# Designing an antibody Fv against an Arcobacteraceae carrier domain

Target, a carrier domain-containing protein from Arcobacteraceae: MSEIIETINRILVEENAKPLKNENDLLIDSELDSFGYAILWIELNEEYKCFPVEYVNEIDYETYKLKDLIERIQNAS

Starting antibody Fv, heavy and light variable domains: VH: QVHLVQSGAEVKEPGSSVTVSCKASGGTFRKSAVSWVRQAPGQGLEWMGGIMLFFDTVTSAQRFQGRVTFTADESTTTVYMDLSSLRSDDTAVYYCARGRYGIDFGSRGGFIIPLASWGQGTLVTVSS VL: EIVMTQSPATLSLSSGERATLSCRASRSVGTNLAWYQQKPGQAPRLLIYDASKLATGFSARFAGSGSGTEFTLTISSLQSEDSAIYYCQQPPGTESSTFGQGTKVEIK

This is the structural model for those sequences.
């Protein structure tokens, strides 16, 4: 399993949210709250440098999947 | 715990400029956002603008665009509001206020920052 | 820009009564609505965020509700220390922010 998924799920668990298992899982299936999402984006941006405010502002949480998150990180490396 | 200390009261002439400073301590400076809110005597609260420090993004209320500048100095954990072309109706108490980032689900994505911590206020008086 | 309209302008009630404060947004803000309490000579304090979540340091006598354009702050049993001006706000962030004009709550 990728180190990226492990990093994402560590942050989710620290924020008392549900880890995501399948790449087609929606990010909202984690049950993060508003502040939890902000922590996720800030921490991922510090780690990977690919989550600027203009990207985060355009996320459609009804359709955003774990694989979209992983692909963003992979394409930045 | 977050603590905000503002610079002292000022008396200014019409047409001049003022700088109010806001020194933050506690929490992580870069991971927060600071707004400026003013209150004229006997009046309500008026949001002027602010800075999202993590993203270096500045937003200003439309009525102040062209007259207000917000800056930050991370090395001193201080934010600044500069207001130019002062007039008598700029007489007010100016507050800095700081909050954590939340996500805005109710409109087009992005961040929203409830103002959890407030400075003590700075009275700026513009003589008539 | 969003206009936040509060009513009533002044609410004068006896100690122990239930206070109901209204805030209306000119367009939908979802649940992105905060309430602040301000006492004379003091800075405002964050009271409610995300429409209904109580900030640290406030009694459960305070409750926020609503979504979209209509919001309510309720104080279930007024105490003398609740005498203040209450402001609603769409908090700042990616978009600009606006405060309502305030509701003064006073104890008769």

The site was largely helical. Target Phe35, Tyr37, Ala38, Trp41 and Ile42 formed a hydrophobic surface, with Ser34 at one end and Glu46 at the other, while Pro52, Val53, Val56, Asn57 and Tyr61 lined a neighbouring stretch. The heavy chain, especially CDR-H3, made most of the starting contacts.

All structures and binding outcomes here were computed, not measured. Residues are numbered sequentially along each chain. Each candidate was built from and compared with the working design, the best one up to that point.

## 1. Heavy K31D and F111L

Heavy Lys31, in CDR-H1, packed against target Ile42 and formed a salt bridge with Glu46. Heavy Phe111, in CDR-H3, rested on target Ala38 and Val56. The candidate ranked lower, and its binding pose was uncertain. Aspartate might have repelled Glu46 and leucine might have filled less space, but the effects could not be separated.

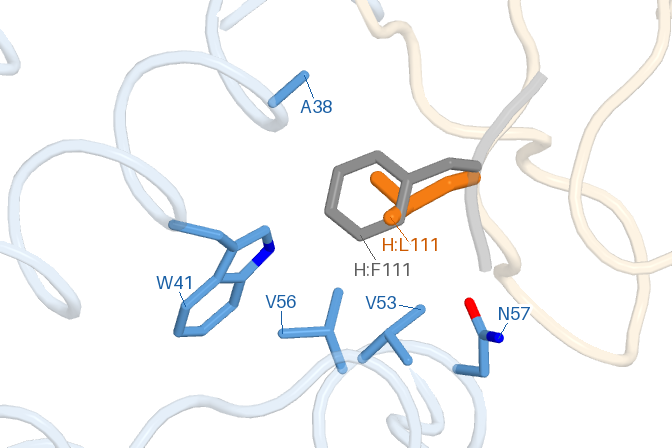
Heavy F111L near target Ala38, Val53 and Val56, with the old side chain gray, the new one orange and target residues blue. Throughout, dashed lines are the polar contacts of just the one model drawn; the text counts only contacts that most of the models share.

## 2. Heavy F55I and F111R

Heavy Phe55, in CDR-H2, covered target Pro52 and Val53, while heavy Phe111 met Ala38 and Val56. Predicted binding was reduced, with no reliable placement of the antibody. Both aromatic rings were gone, and burying arginine's charge among nonpolar side chains may have been costly.

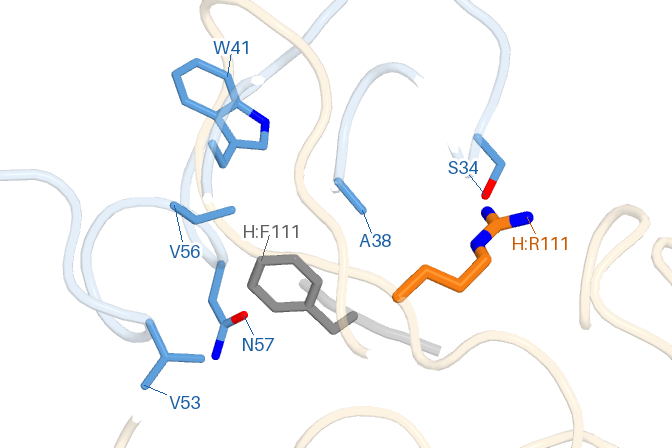
Heavy F111R, overlaid on the earlier design's pose, near target Ala38, Trp41 and Val56.

## 3. Heavy Y101D and F105L

In CDR-H3, heavy Tyr101 touched target Ile42, and heavy Phe105 lay against target Ser34, Tyr37 and Tyr61. This pair underperformed in silico and left the interface unresolved. Aspartate is generally a poor partner for isoleucine, although this candidate alone could not show which substitution was responsible.

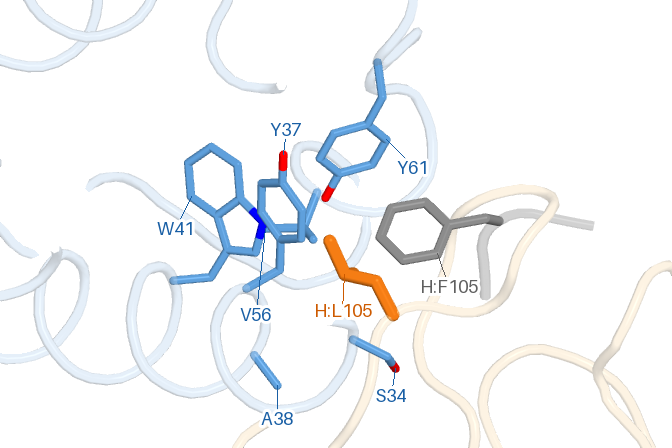
Heavy F105L, overlaid on the earlier design's pose, near target Ser34, Tyr37 and Tyr61.

## 4. Heavy F55Y and I103K

Heavy Phe55 sat on target Pro52 and Val53. Heavy Ile103, in CDR-H3, hydrogen-bonded through its backbone to target Ser34 and nestled among Tyr37, Ala38, Trp41 and Tyr61. The candidate ranked lower and lacked a dependable pose. A charged lysine in that largely aromatic pocket was a plausible cause, though it was not tested alone.

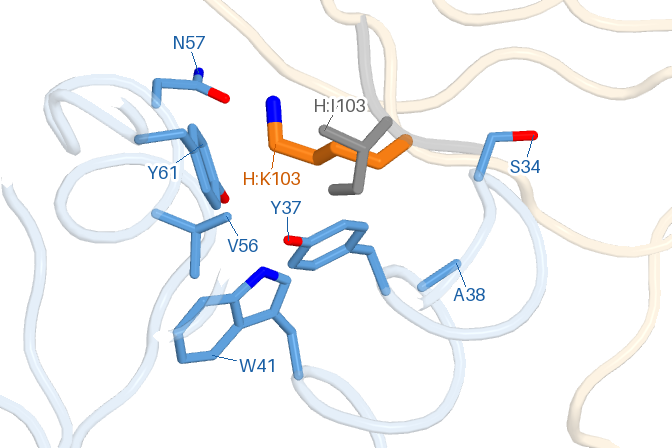
Heavy I103K among target Ser34, Tyr37, Ala38, Trp41 and Tyr61.

## 5. Heavy K31G

This substitution removed the heavy Lys31 side chain, which touched target Ile42 and paired with Glu46. Predicted binding was reduced, and the complex could not be modelled with confidence. Together with candidate 1, this suggested that the lysine was useful, probably for its positive charge and long aliphatic stem.

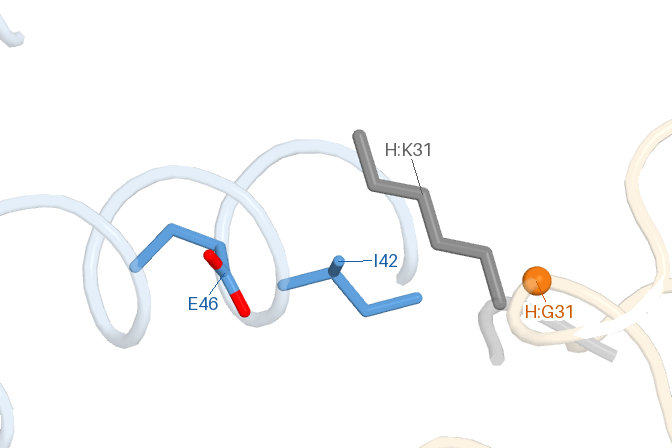
Heavy K31G beside target Ile42 and Glu46.

## 6. Heavy F55L and light Y49W

Heavy Phe55 contacted target Pro52 and Val53, and light Tyr49, a framework residue, leaned on target Phe35. The working design outperformed this candidate in silico. No trustworthy pose emerged to show whether leucine covered too little surface or tryptophan crowded Phe35.

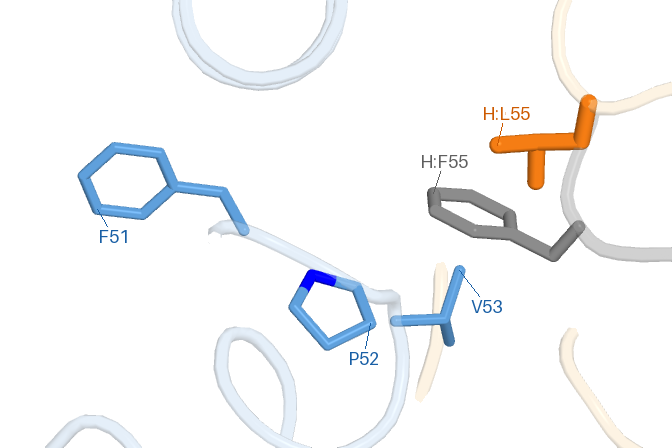
Heavy F55L near target Phe51, Pro52 and Val53.

## 7. Heavy F105L

Heavy Phe105, lying against target Ser34, Tyr37 and Tyr61, was now replaced on its own. The candidate ranked far higher and became the working design.

Leu105 packed only against target Tyr37, so the contacts did not explain the gain. Perhaps a smaller hydrophobic side chain let the loop settle more comfortably. The result also pointed to heavy Y101D as the liability in candidate 3.

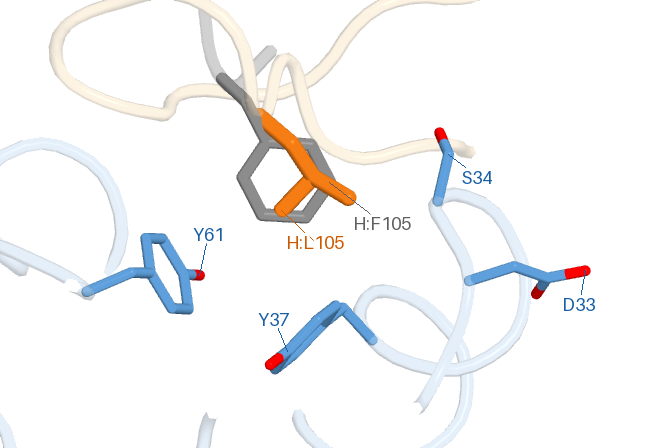
Heavy F105L near target Asp33, Ser34, Tyr37 and Tyr61.

## 8. Heavy Y101R and light T94R

Heavy Tyr101 packed against target Ile42. Light Thr94, in CDR-L3, touched target Asn57 and hydrogen-bonded to it. Predicted binding was sharply reduced, and the pose became uncertain. Long, charged arginines may have suited neither the hydrophobic contact nor the close polar one, but either could have caused the drop.

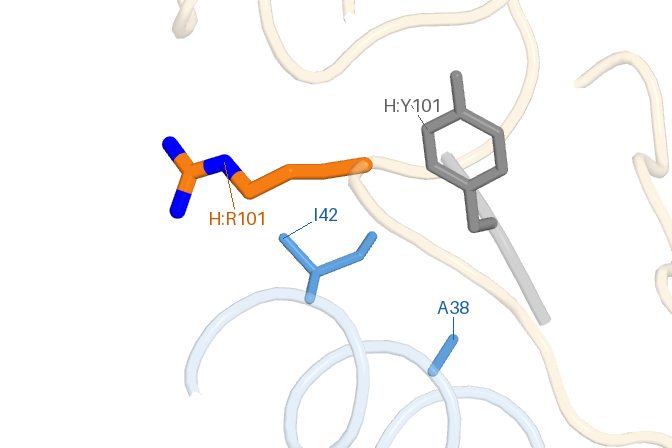
Heavy Y101R, overlaid on the earlier design's pose, near target Ala38 and Ile42.

## 9. Heavy F111L

In the working design, heavy Phe111 spanned target Ala38, Val53 and Val56. With leucine there, the candidate ranked lower.

Leu111 kept the valine contacts and made a backbone hydrogen bond to target Asn57, but no longer reached Ala38. The larger ring was probably needed to bridge the two helical stretches.

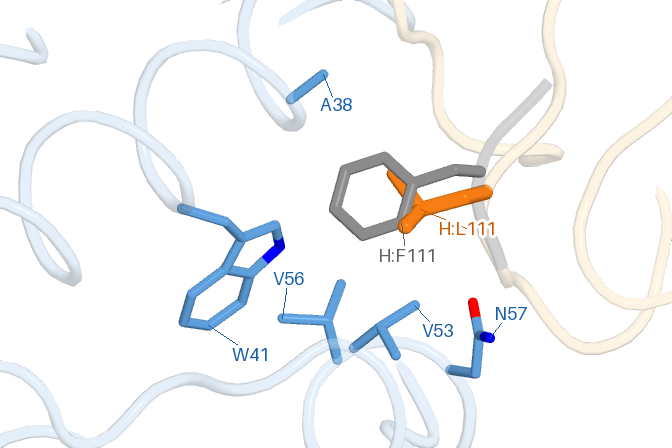
Heavy F111L near target Ala38, Val53, Val56 and Asn57.

## 10. Heavy L105K and R108N

Heavy Leu105 rested on target Tyr37, while heavy Arg108, also in CDR-H3, only grazed target Asn57, Glu58 and Ile59. The pair underperformed in silico by a wide margin, without a credible pose. Lysine may have spoiled a hydrophobic contact, or losing arginine may have removed an attraction to Glu58.

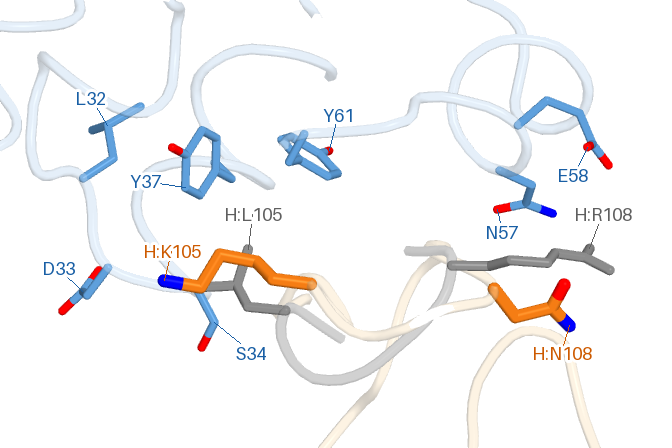
Heavy L105K and R108N near target Tyr37, Asn57, Glu58 and Tyr61.

## 11. Heavy F55Y and T57L

In CDR-H2, heavy Phe55 now touched only target Val53, and heavy Thr57 had no consistent partner. Predicted binding was improved, and both substitutions were carried forward.

Tyr55 packed against target Pro52 and Val53 and hydrogen-bonded to the backbone of Phe51, while Leu57 brushed Val53. Tyrosine offered a plausible explanation, since it kept the ring and added a hydroxyl, but leucine may also have contributed. Heavy I103K now looked the likelier problem in candidate 4.

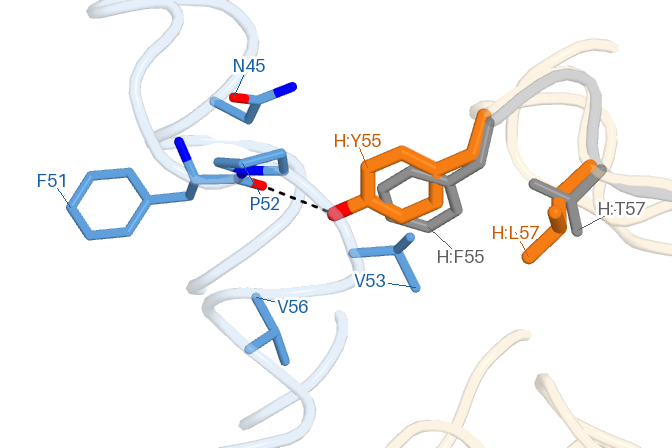
Heavy F55Y and T57L near target Phe51, Pro52 and Val53.

## 12. Heavy P114I and light G30N

Heavy Pro114, in CDR-H3, touched target Phe35, whereas light Gly30, in CDR-L1, made no lasting contact. This candidate outperformed the working design in silico and replaced it.

Ile114 still packed against Phe35, light Asn30 found no regular partner, and heavy Phe111 gained a contact with target Ile42. Exchanging the rigid proline may have let CDR-H3 seat itself better, although an indirect effect of the asparagine could not be excluded.

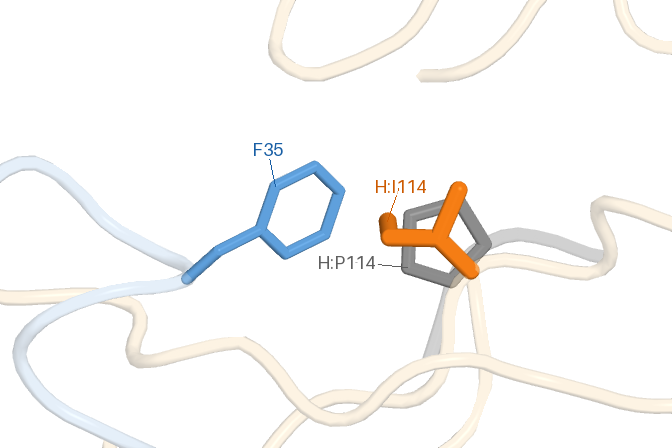
Heavy P114I beside target Phe35.

## 13. Heavy Y55I and light D50G

Heavy Tyr55 hydrogen-bonded to the target Phe51 backbone and covered Pro52 and Val53. Light Asp50, in CDR-L2, lightly touched target Ser34. Together, the substitutions ranked lower.

Ile55 retained only Val53, Gly50 had no stable contact, and heavy Phe54 lost its packing against target Asn45. A loosened CDR-H2 was a likely reason, though the light-chain change may have shared the cost.

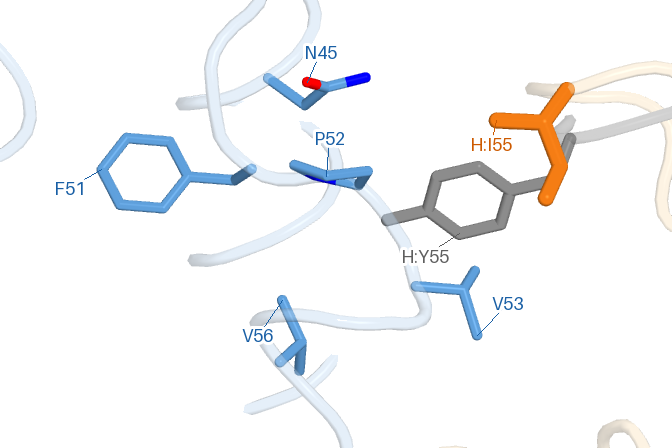
Heavy Y55I near target Asn45, Phe51, Pro52 and Val53.

## 14. Heavy Y55F and G102P

Heavy Tyr55 engaged target Phe51, Pro52 and Val53, while heavy Gly102, in CDR-H3, skimmed target Ser34, Phe35 and Ala38. Predicted binding was greatly reduced, and no convincing pose remained. Phenylalanine lacked the hydroxyl but had been tolerated in earlier designs. Suspicion therefore fell more on proline, which could have distorted the backbone next to heavy Ile103.

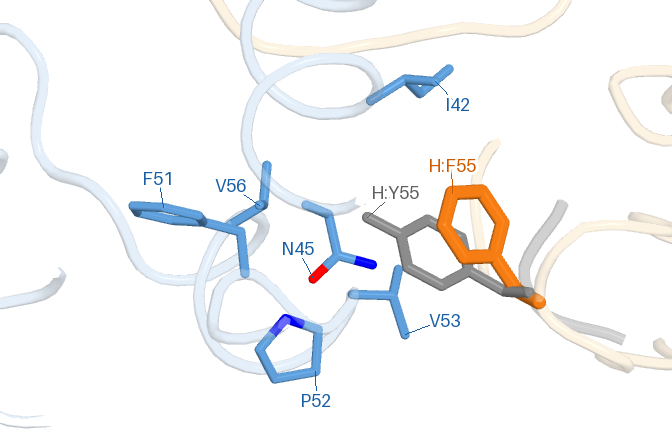
Heavy Y55F, overlaid on the earlier design's pose, near target Phe51, Pro52 and Val53.

## 15. Heavy I103V

Heavy Ile103 filled the pocket formed by target Tyr37, Ala38, Trp41 and Tyr61, with its backbone bonded to Ser34. Predicted binding was essentially unchanged, and the working design kept isoleucine.

Val103 lost Trp41 and some of the hydrogen bonding, but preserved the backbone-to-backbone bond with Ser34 and the remaining packing. The pocket apparently tolerated a slightly shorter branched hydrophobe.

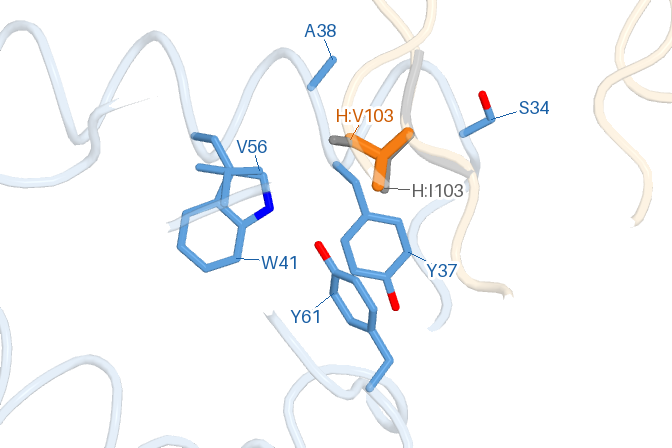
Heavy I103V among target Ser34, Tyr37, Ala38, Trp41 and Tyr61.

## 16. Heavy Y101A and I114P

Heavy Tyr101 lay against target Ile42, and heavy Ile114 against target Phe35. The candidate underperformed in silico and was set aside.

Ala101 made only faint contact with Phe35 and Ala38, and Pro114 had no persistent partner. Heavy Phe54 also lost target Asn45, and heavy Phe111 lost a backbone hydrogen bond to target Asn57. Thinner hydrophobic packing may have shifted the wider interface, with neither substitution's share established.

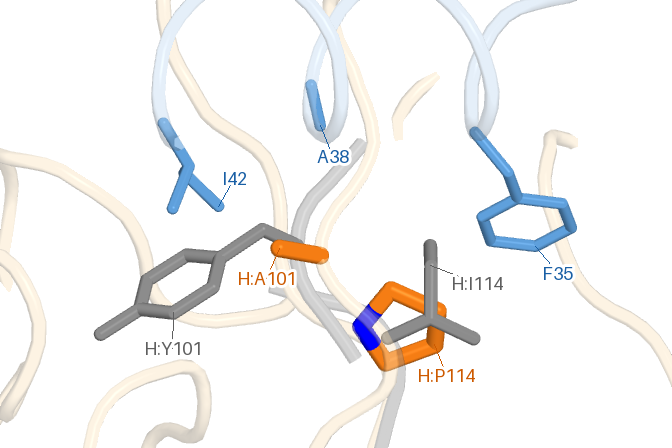
Heavy Y101A and I114P near target Phe35, Ala38 and Ile42.

## The final design

Candidate 12 was the best overall, carrying heavy F55Y, T57L, F105L and P114I with light G30N. It ranked far higher than the starting antibody, and its interface was predicted with confidence.

Final sequence: VH: QVHLVQSGAEVKEPGSSVTVSCKASGGTFRKSAVSWVRQAPGQGLEWMGGIMLFYDLVTSAQRFQGRVTFTADESTTTVYMDLSSLRSDDTAVYYCARGRYGIDLGSRGGFIIILASWGQGTLVTVSS VL: EIVMTQSPATLSLSSGERATLSCRASRSVNTNLAWYQQKPGQAPRLLIYDASKLATGFSARFAGSGSGTEFTLTISSLQSEDSAIYYCQQPPGTESSTFGQGTKVEIK

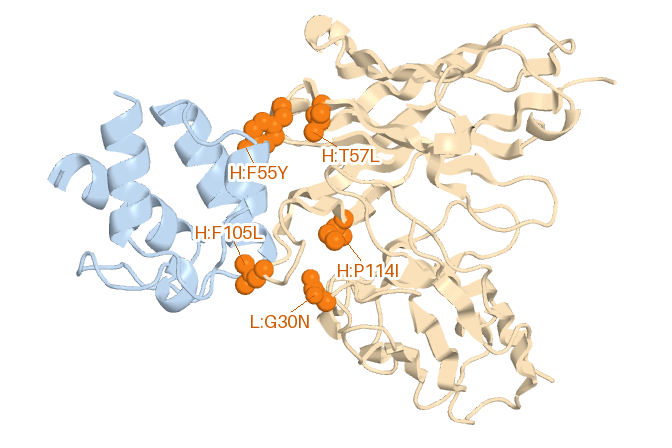
The whole final complex, with the target pale blue, the antibody pale orange and side chains that differ from the start as orange spheres.

## What the predictions favored at this site

The predictions favored a hydrophobic CDR-H3 with well-matched side-chain sizes. Heavy position 103 took isoleucine or valine, with its backbone bonded to target Ser34. Heavy 105 did far better with leucine than phenylalanine, and finally touched target Tyr37 and Tyr61. Heavy 111 preferred phenylalanine, which reached target Ala38, Ile42, Val53 and Val56. Heavy Tyr101 covered target Ile42, while heavy Arg100, heavy Ile114 and light Tyr49 gathered around target Phe35.

Around this core, the best model paired heavy Lys31 with target Glu43 and Glu46, and light Thr94 with target Asn57. Heavy Phe54 lay on target Ile42, Asn45 and Glu46, and heavy Tyr55 combined packing on target Pro52 and Val53 with a bond to the Phe51 backbone. The support for heavy Tyr55 and Ile114 came only from paired substitutions.

The predictions most directly discouraged removing the heavy Lys31 side chain or shrinking heavy Phe111. With less certainty, because other substitutions accompanied them, they also argued against charges at heavy 101, 103, 105 and 111, alanine at heavy 101, aliphatic residues at heavy 55 and proline at heavy 102.